The target is a cupin domain protein from the Bacteroidota/Chlorobiota group, and the sequence shown may be just one domain of it. The site is built mostly from strands and loops, and it joins a stretch near the N-terminus with another at the C-terminal end.

Target sequence: MDTIQEKILPKLLLLDKKDQHKVLRVTGEAGMSMPEHISTKEAVVIIQEGEATFEIDHKNYNLKKDDVFIIPAGAKHKLDIQSNFQAVVIMDIDSQIEFIN

Starting binder, a 126-residue nanobody (VHH): EVQLVESGGGLVQPGGSLRLSCAASGRAVSDIHMAWYRQAPGKGRELVAGISDIDVINYADSVKGRFTISRDNAKNTLYLQMNSLRPEDTAVYYCVADEDTEEKYIGLALIGYDYWGQGTLVTVSS

Numbering runs sequentially along each chain and follows no antibody scheme. Every structure and every effect on binding described here comes from computation, with no experiment behind it. Each variant makes one replacement in the current lead, the best binder up to that point.

## Variant 1: position 56

How would binding to the target shift if the binder took on p.Val56Trp?

Prediction: It would likely weaken. This CDR2 replacement trades a small branched side chain for a bulky double ring, which may be hard to accommodate. Neither version can be placed reliably on the target, so no contacts confirm that idea. The starting design remains the current lead.

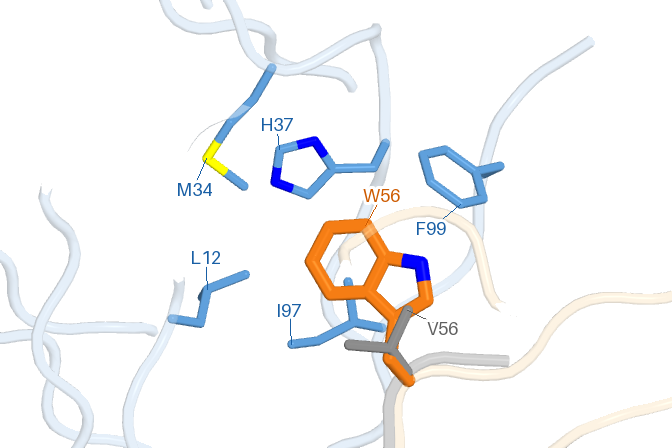
Close-up of p.Val56Trp, with the old side chain in gray, the new one in orange and target residues Leu12, Met34, His37, Ile97 and Phe99 in blue. Here and below, any dashes link polar atoms that lie close in one sampled model; some don't hold up in repeat predictions, and the text doesn't count them.

## Variant 2: position 105

If we swap in p.Tyr105Phe, does the binder hold onto the target any differently?

Prediction: Yes, it is expected to lose some hold. Phenylalanine keeps the ring of this CDR3 residue and drops its hydroxyl, which suggests that the hydroxyl is useful. With both complexes uncertain, no partner for it can be named. Tyr105 stays.

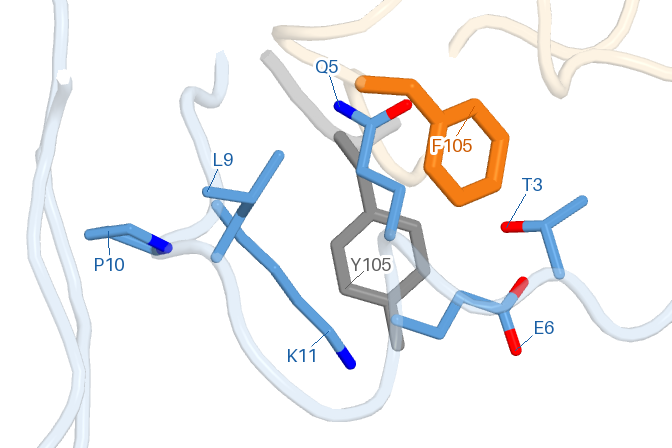
The p.Tyr105Phe replacement beside target residues including Gln5, Glu6 and Lys11.

## Variant 3: position 98

Would p.Asp98Ser be a step backward for this binder?

Prediction: No, more like standing still. Removing this negative charge from CDR3 leaves computed binding about the same, and the binder's position on the target is unresolved either way. The replacement is not carried forward.

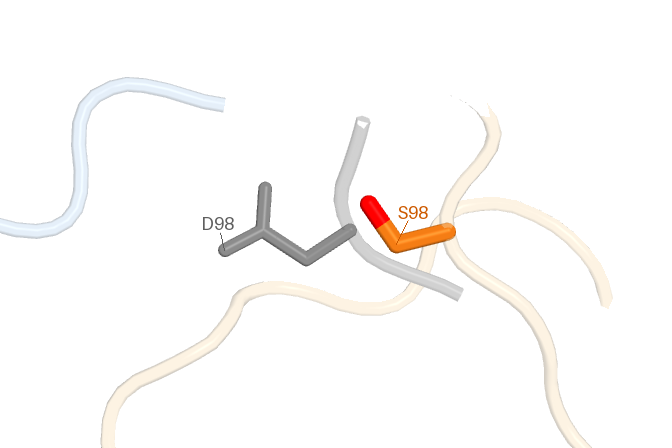
The p.Asp98Ser replacement, with no target residue near enough to draw.

## Variant 4: position 102

Is binding to the target diminished in the p.Glu102Ser variant?

Prediction: No; modelled binding is enhanced. The binder now takes up a credible position on the target, although Ser102, in CDR3, makes no consistent contact with it. The benefit is presumably indirect: a small neutral side chain may suit the loop better than a longer, charged one. This variant becomes the current lead.

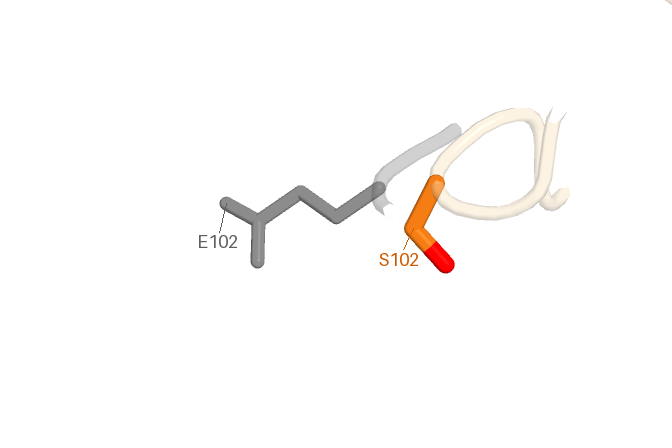
Close-up of p.Glu102Ser, with no target residue in range.

## Variant 5: position 104

Is the p.Lys104Gly variant worth pursuing for binding?

Prediction: Yes, it is predicted to bind better. In CDR3, Lys104 rests against target Leu12, whereas Gly104 forms a hydrogen bond with that residue, backbone to backbone. Shedding the side chain plausibly lets the loop approach the target strand. Elsewhere, binder Asp31 gains a salt bridge with target Lys17, and binder Ile54 a backbone hydrogen bond to target Lys22. Gly104 joins Ser102 in the current lead.

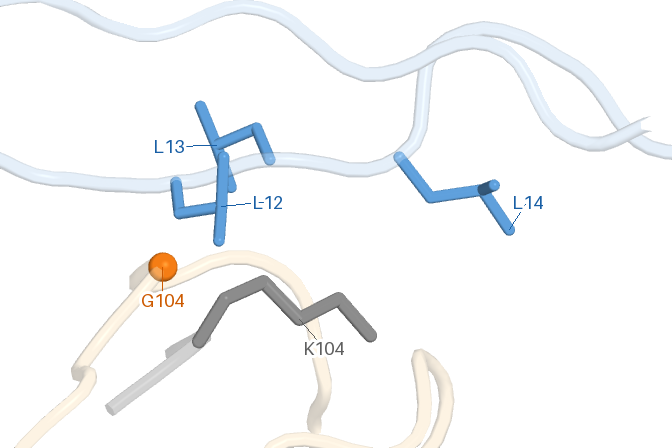
The p.Lys104Gly replacement alongside target Leu12, Leu13 and Leu14.

## Variant 6: position 106

Should I prioritize p.Ile106Trp when choosing which binders to make?

Prediction: No, deprioritize it; predicted binding falls sharply. Ile106 in CDR3 nestles among target Leu9, Leu12, Met34 and Phe99, a hydrophobic cluster well suited to an aliphatic side chain. With tryptophan, the binder has no dependable placement. The ring is probably too large for the space, and Ile106 is kept.

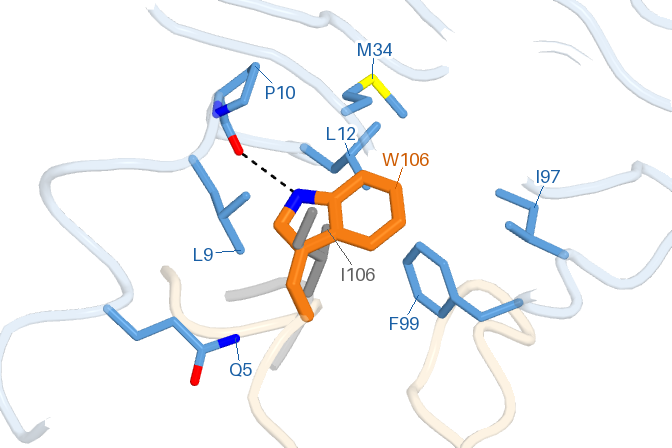
The p.Ile106Trp replacement among target residues including Leu9, Leu12, Met34 and Phe99.

## Variant 7: position 57

How would binding shift if the binder took on p.Ile57Arg?

Prediction: It would likely weaken a great deal. Ile57 in CDR2 lies against target Gln96 and shares a backbone hydrogen bond with target Ile97, while the arginine variant yields no convincing complex. Beta-branched isoleucine favors an extended backbone, so a long, charged substitute may unsettle this pairing. The current lead stands.

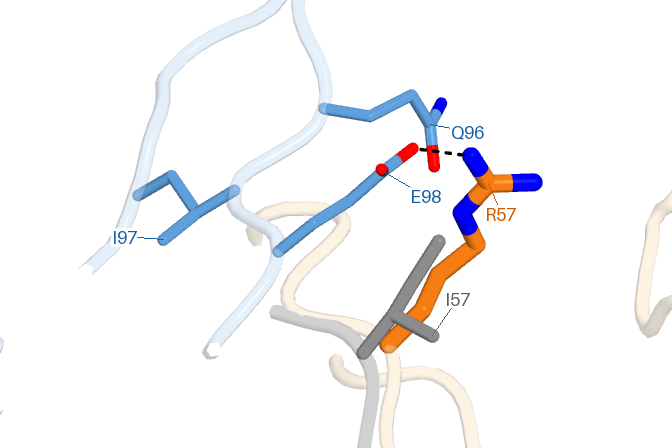
Close-up of p.Ile57Arg with target Gln96, Ile97 and Glu98.

## Variant 8: position 110

If we swap in p.Leu110Thr, does the binder's grip on the target change?

Prediction: Yes, its modelled grip loosens. Leu110 in CDR3 sits against target Gln5, but threonine only grazes target Ile4. The shorter, more polar side chain seems to offer too little surface for packing, and leucine is retained.

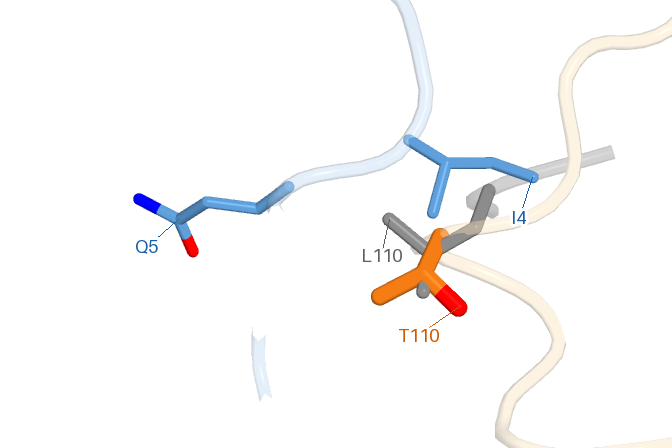
The p.Leu110Thr replacement near target Ile4 and Gln5.

## Variant 9: position 56

Would p.Val56Tyr be a step backward for this binder?

Prediction: Yes, computed binding worsens greatly. In the current lead, Val56 presses against the hydrophobic target residues Ile97 and Phe99. With tyrosine, the arrangement of the complex becomes uncertain. Together with the earlier tryptophan result, this suggests limited room for an aromatic ring. Val56 stays.

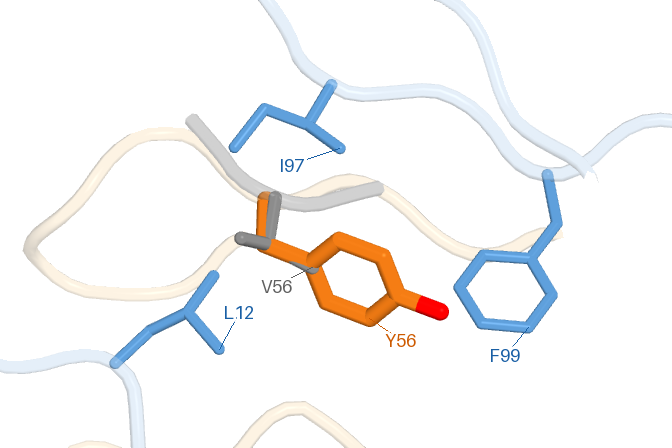
Close-up of p.Val56Tyr with target Leu12, Ile97 and Phe99.

## Variant 10: position 105

Is binding diminished in the p.Tyr105Thr variant?

Prediction: Yes, it is expected to diminish. Tyr105 leans on target Gln5 and Lys11, whereas threonine merely brushes target Leu12. The neighboring binder residue Gly104 also loses its backbone hydrogen bond with Leu12, so tyrosine may help position this part of CDR3. The variant is set aside.

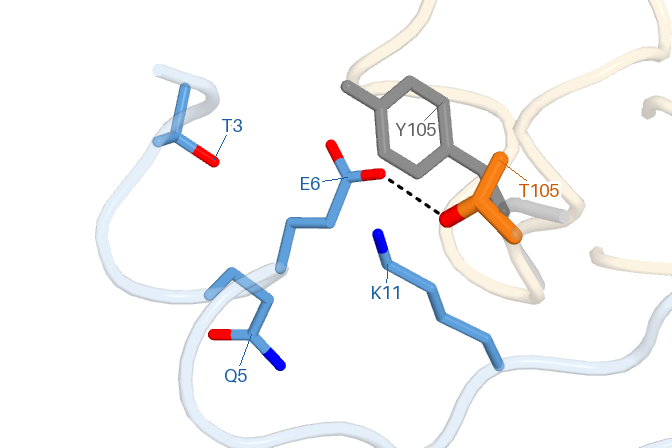
The p.Tyr105Thr replacement with target Thr3, Gln5, Glu6 and Lys11.

## Variant 11: position 112

Is the p.Gly112Arg variant worth pursuing?

Prediction: Yes, it is computed to bind better. Neither glycine nor arginine at this CDR3 position keeps a lasting contact with the target, so contacts do not explain the gain. Reduced loop flexibility or the added positive charge could contribute. The current lead now carries Arg112 as well as Ser102 and Gly104.

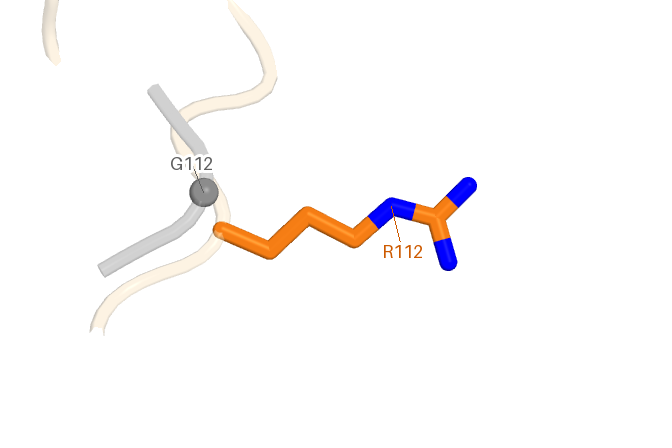
Close-up of p.Gly112Arg, with the target too distant to appear.

## Variant 12: position 110

Should I prioritize p.Leu110Trp when choosing which binders to make?

Prediction: There is no particular reason to; predicted binding is essentially unchanged. In the current lead, Leu110 only skims target Thr3 and Glu6, and tryptophan settles against Glu6. Given the loss with threonine, this position appears to favor a sizeable nonpolar side chain without demanding one shape. Leu110 remains.

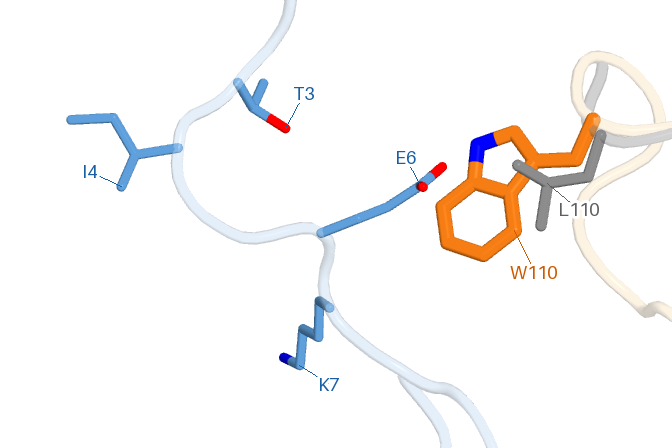
The p.Leu110Trp replacement beside target Thr3, Ile4, Glu6 and Lys7.

## Variant 13: position 54

How would binding to the target shift with p.Ile54Gln?

Prediction: It would probably weaken substantially. Ile54 in CDR2 fits against target Leu12, Leu14 and Leu24 and makes a backbone hydrogen bond to target Lys22. Glutamine keeps only the Leu14 and Leu24 contacts, and binder Ser30 loses its backbone hydrogen bond to target Lys17. A polar amide is likely a poor match for this leucine patch, so Ile54 stays.

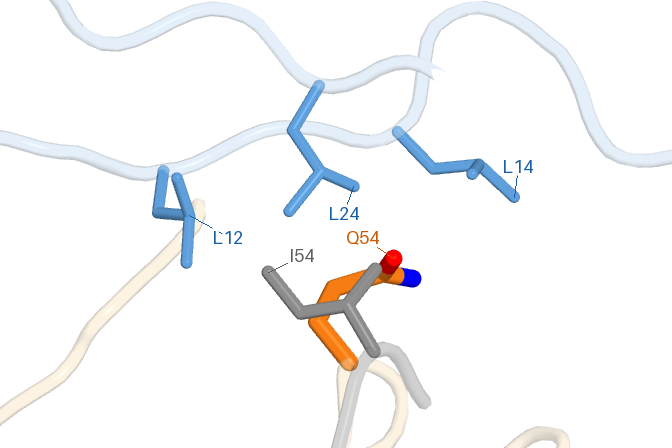
Close-up of p.Ile54Gln with target Leu12, Leu14 and Leu24.

## Variant 14: position 104

If we swap in p.Gly104Tyr, does the binder hold on any differently?

Prediction: Yes, it is predicted to lose much of its hold. The backbone hydrogen bond with target Leu12 gives way to glancing contacts with target Lys11 and Leu12. Binder Glu103 gains packing against Lys11, which does not compensate. Both lysine and tyrosine lack glycine's backbone bond, suggesting that a large side chain obstructs it. Gly104 is retained.

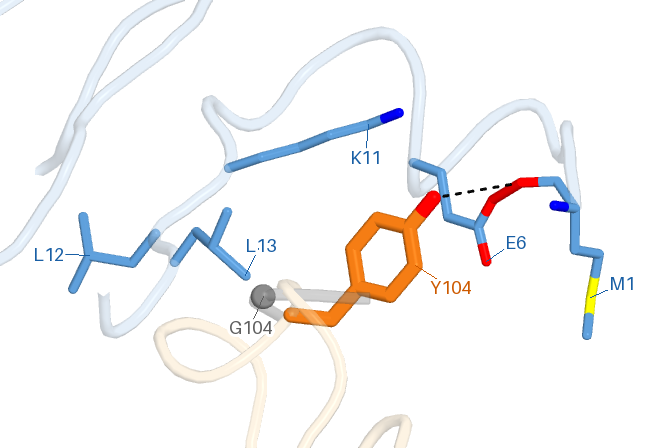
The p.Gly104Tyr replacement with target residues including Lys11, Leu12 and Leu13.

## Variant 15: position 54

Would p.Ile54Leu be a step backward?

Prediction: Yes, modelled binding worsens, though less than with glutamine. Leucine preserves isoleucine's contacts and also reaches target Leu13, yet the backbone hydrogen bond from binder Ser30 to target Lys17 again disappears. Different branching may subtly shift how the binder sits, so an added contact need not mean a better fit. The current lead is unchanged.

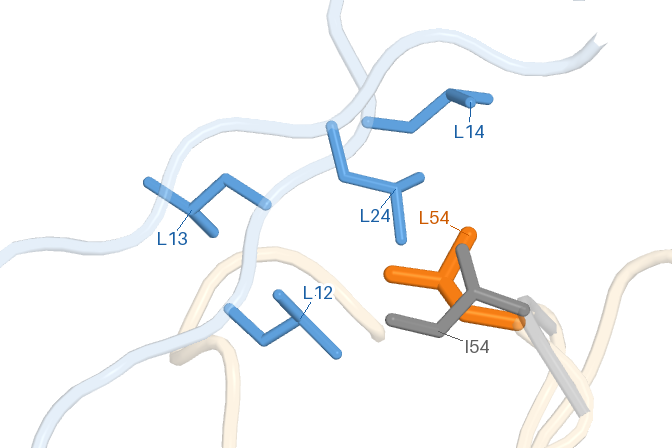
Close-up of p.Ile54Leu with target Leu12, Leu13, Leu14 and Leu24.

## Variant 16: position 55

Is binding to the target diminished in the p.Asp55Ser variant?

Prediction: No, computed binding is about the same. Serine gives up this CDR2 residue's salt bridge with target Lys22 but keeps its packing against target Gln96 and its backbone hydrogen bond with target Ile97. Binder Tyr105 gains a hydrogen bond to target Glu6. Either the salt bridge contributes little or the new bond offsets its loss. Asp55 stays.

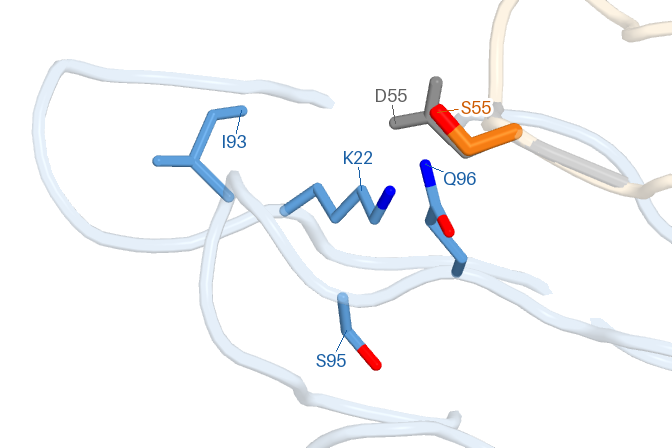
The p.Asp55Ser replacement near target Lys22, Ile93, Ser95 and Gln96.

## Variant 17: position 101

Is the p.Thr101Trp variant worth pursuing for binding?

Prediction: No, it is expected to bind far worse. Thr101 in CDR3 lightly touches target Leu13, while tryptophan finds no stable partner on the target. Binder Ile57 even gains a backbone hydrogen bond with target Phe99, so contacts hardly account for so large a loss. The bulky ring may disturb the loop's shape. Threonine is kept.

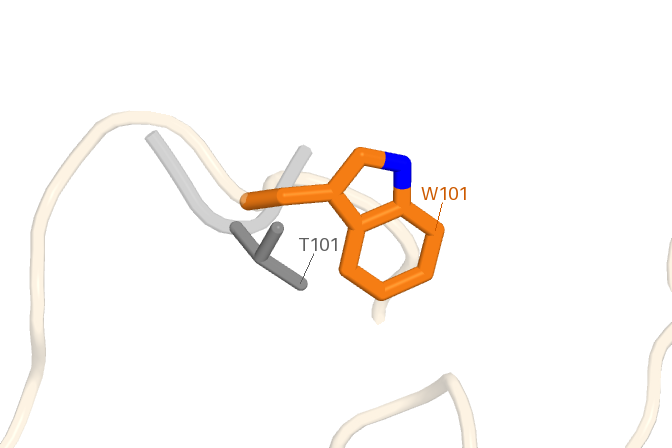
Close-up of p.Thr101Trp, with no target residue close enough to show.

## Variant 18: position 105

Should I put p.Tyr105Ser high on the list of binders to make?

Prediction: No, move it down; predicted binding falls. Tyr105 has only a faint contact with target Glu6 in the current lead, and serine has a similarly faint one with target Leu12. Binder Ile57 gains a backbone hydrogen bond with target Phe99. These changes leave the decline unexplained, and the variant is not adopted.

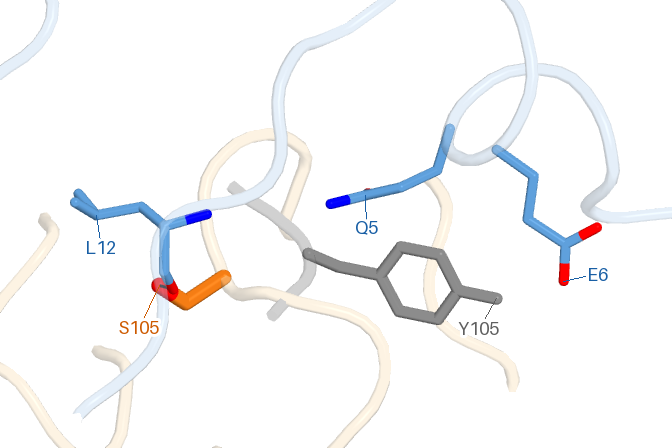
The p.Tyr105Ser replacement with target Gln5, Glu6 and Leu12.

## Variant 19: position 105

How would binding shift if the binder took on p.Tyr105Leu?

Prediction: It would likely weaken. Leucine loses tyrosine's light touch on target Glu6 and makes no regular contact of its own. Since phenylalanine, threonine and serine also fall short, the ring and hydroxyl may be useful in combination, perhaps for shaping CDR3. Tyr105 remains.

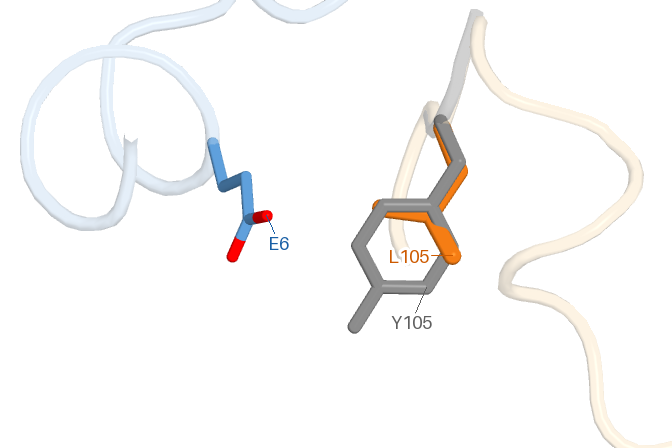
Close-up of p.Tyr105Leu with target Glu6.

## The overall lead and the target's preferences

The best design is variant 11, which combines p.Glu102Ser, p.Lys104Gly and p.Gly112Arg. Its predicted binding is far better than that of the starting design, and its interface is modelled with moderate confidence.

Final sequence: EVQLVESGGGLVQPGGSLRLSCAASGRAVSDIHMAWYRQAPGKGRELVAGISDIDVINYADSVKGRFTISRDNAKNTLYLQMNSLRPEDTAVYYCVADEDTSEGYIGLALIRYDYWGQGTLVTVSS

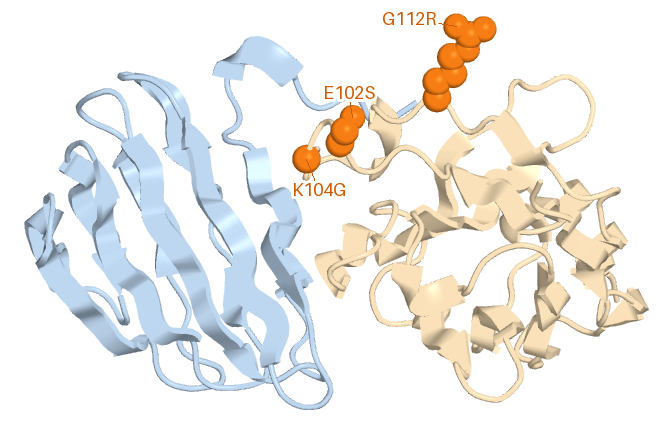
The whole final complex, with the target in pale blue, the binder in pale orange and side chains that differ from the start as orange spheres.

The predictions favor compact, branched hydrophobic residues at the heart of the interface. Binder Ile54 covers target Leu12, Leu14 and Leu24, binder Val56 meets target Ile97 and Phe99, and binder Ile106 sits among target Leu9, Leu12, Met34 and Phe99. Backbone pairing accompanies this packing: binder Asp55 and Ile57 bond with target Ile97, and binder Gly104 with target Leu12.

Polar contacts complete the modelled interface. Binder Ser30 and Asp31 engage target Lys17, binder Glu103 and Asp55 form salt bridges with target Lys11 and Lys22 respectively, and framework Lys64 bonds to the backbone of target Asn101. Of these binder positions only 55 is varied, and it tolerates serine. In CDR3, the predictions also prefer tyrosine at 105, leucine or tryptophan at 110, and serine at 102 and arginine at 112, although the last two have no steady partner on the target.

The changes to avoid, on these predictions, are large aromatic rings at binder positions 56, 101, 104 and 106, arginine at 57, threonine at 110, and glutamine or even leucine at 54. This target appears to suit a binder with snug hydrophobic side chains and a backbone free to lie close to its strands.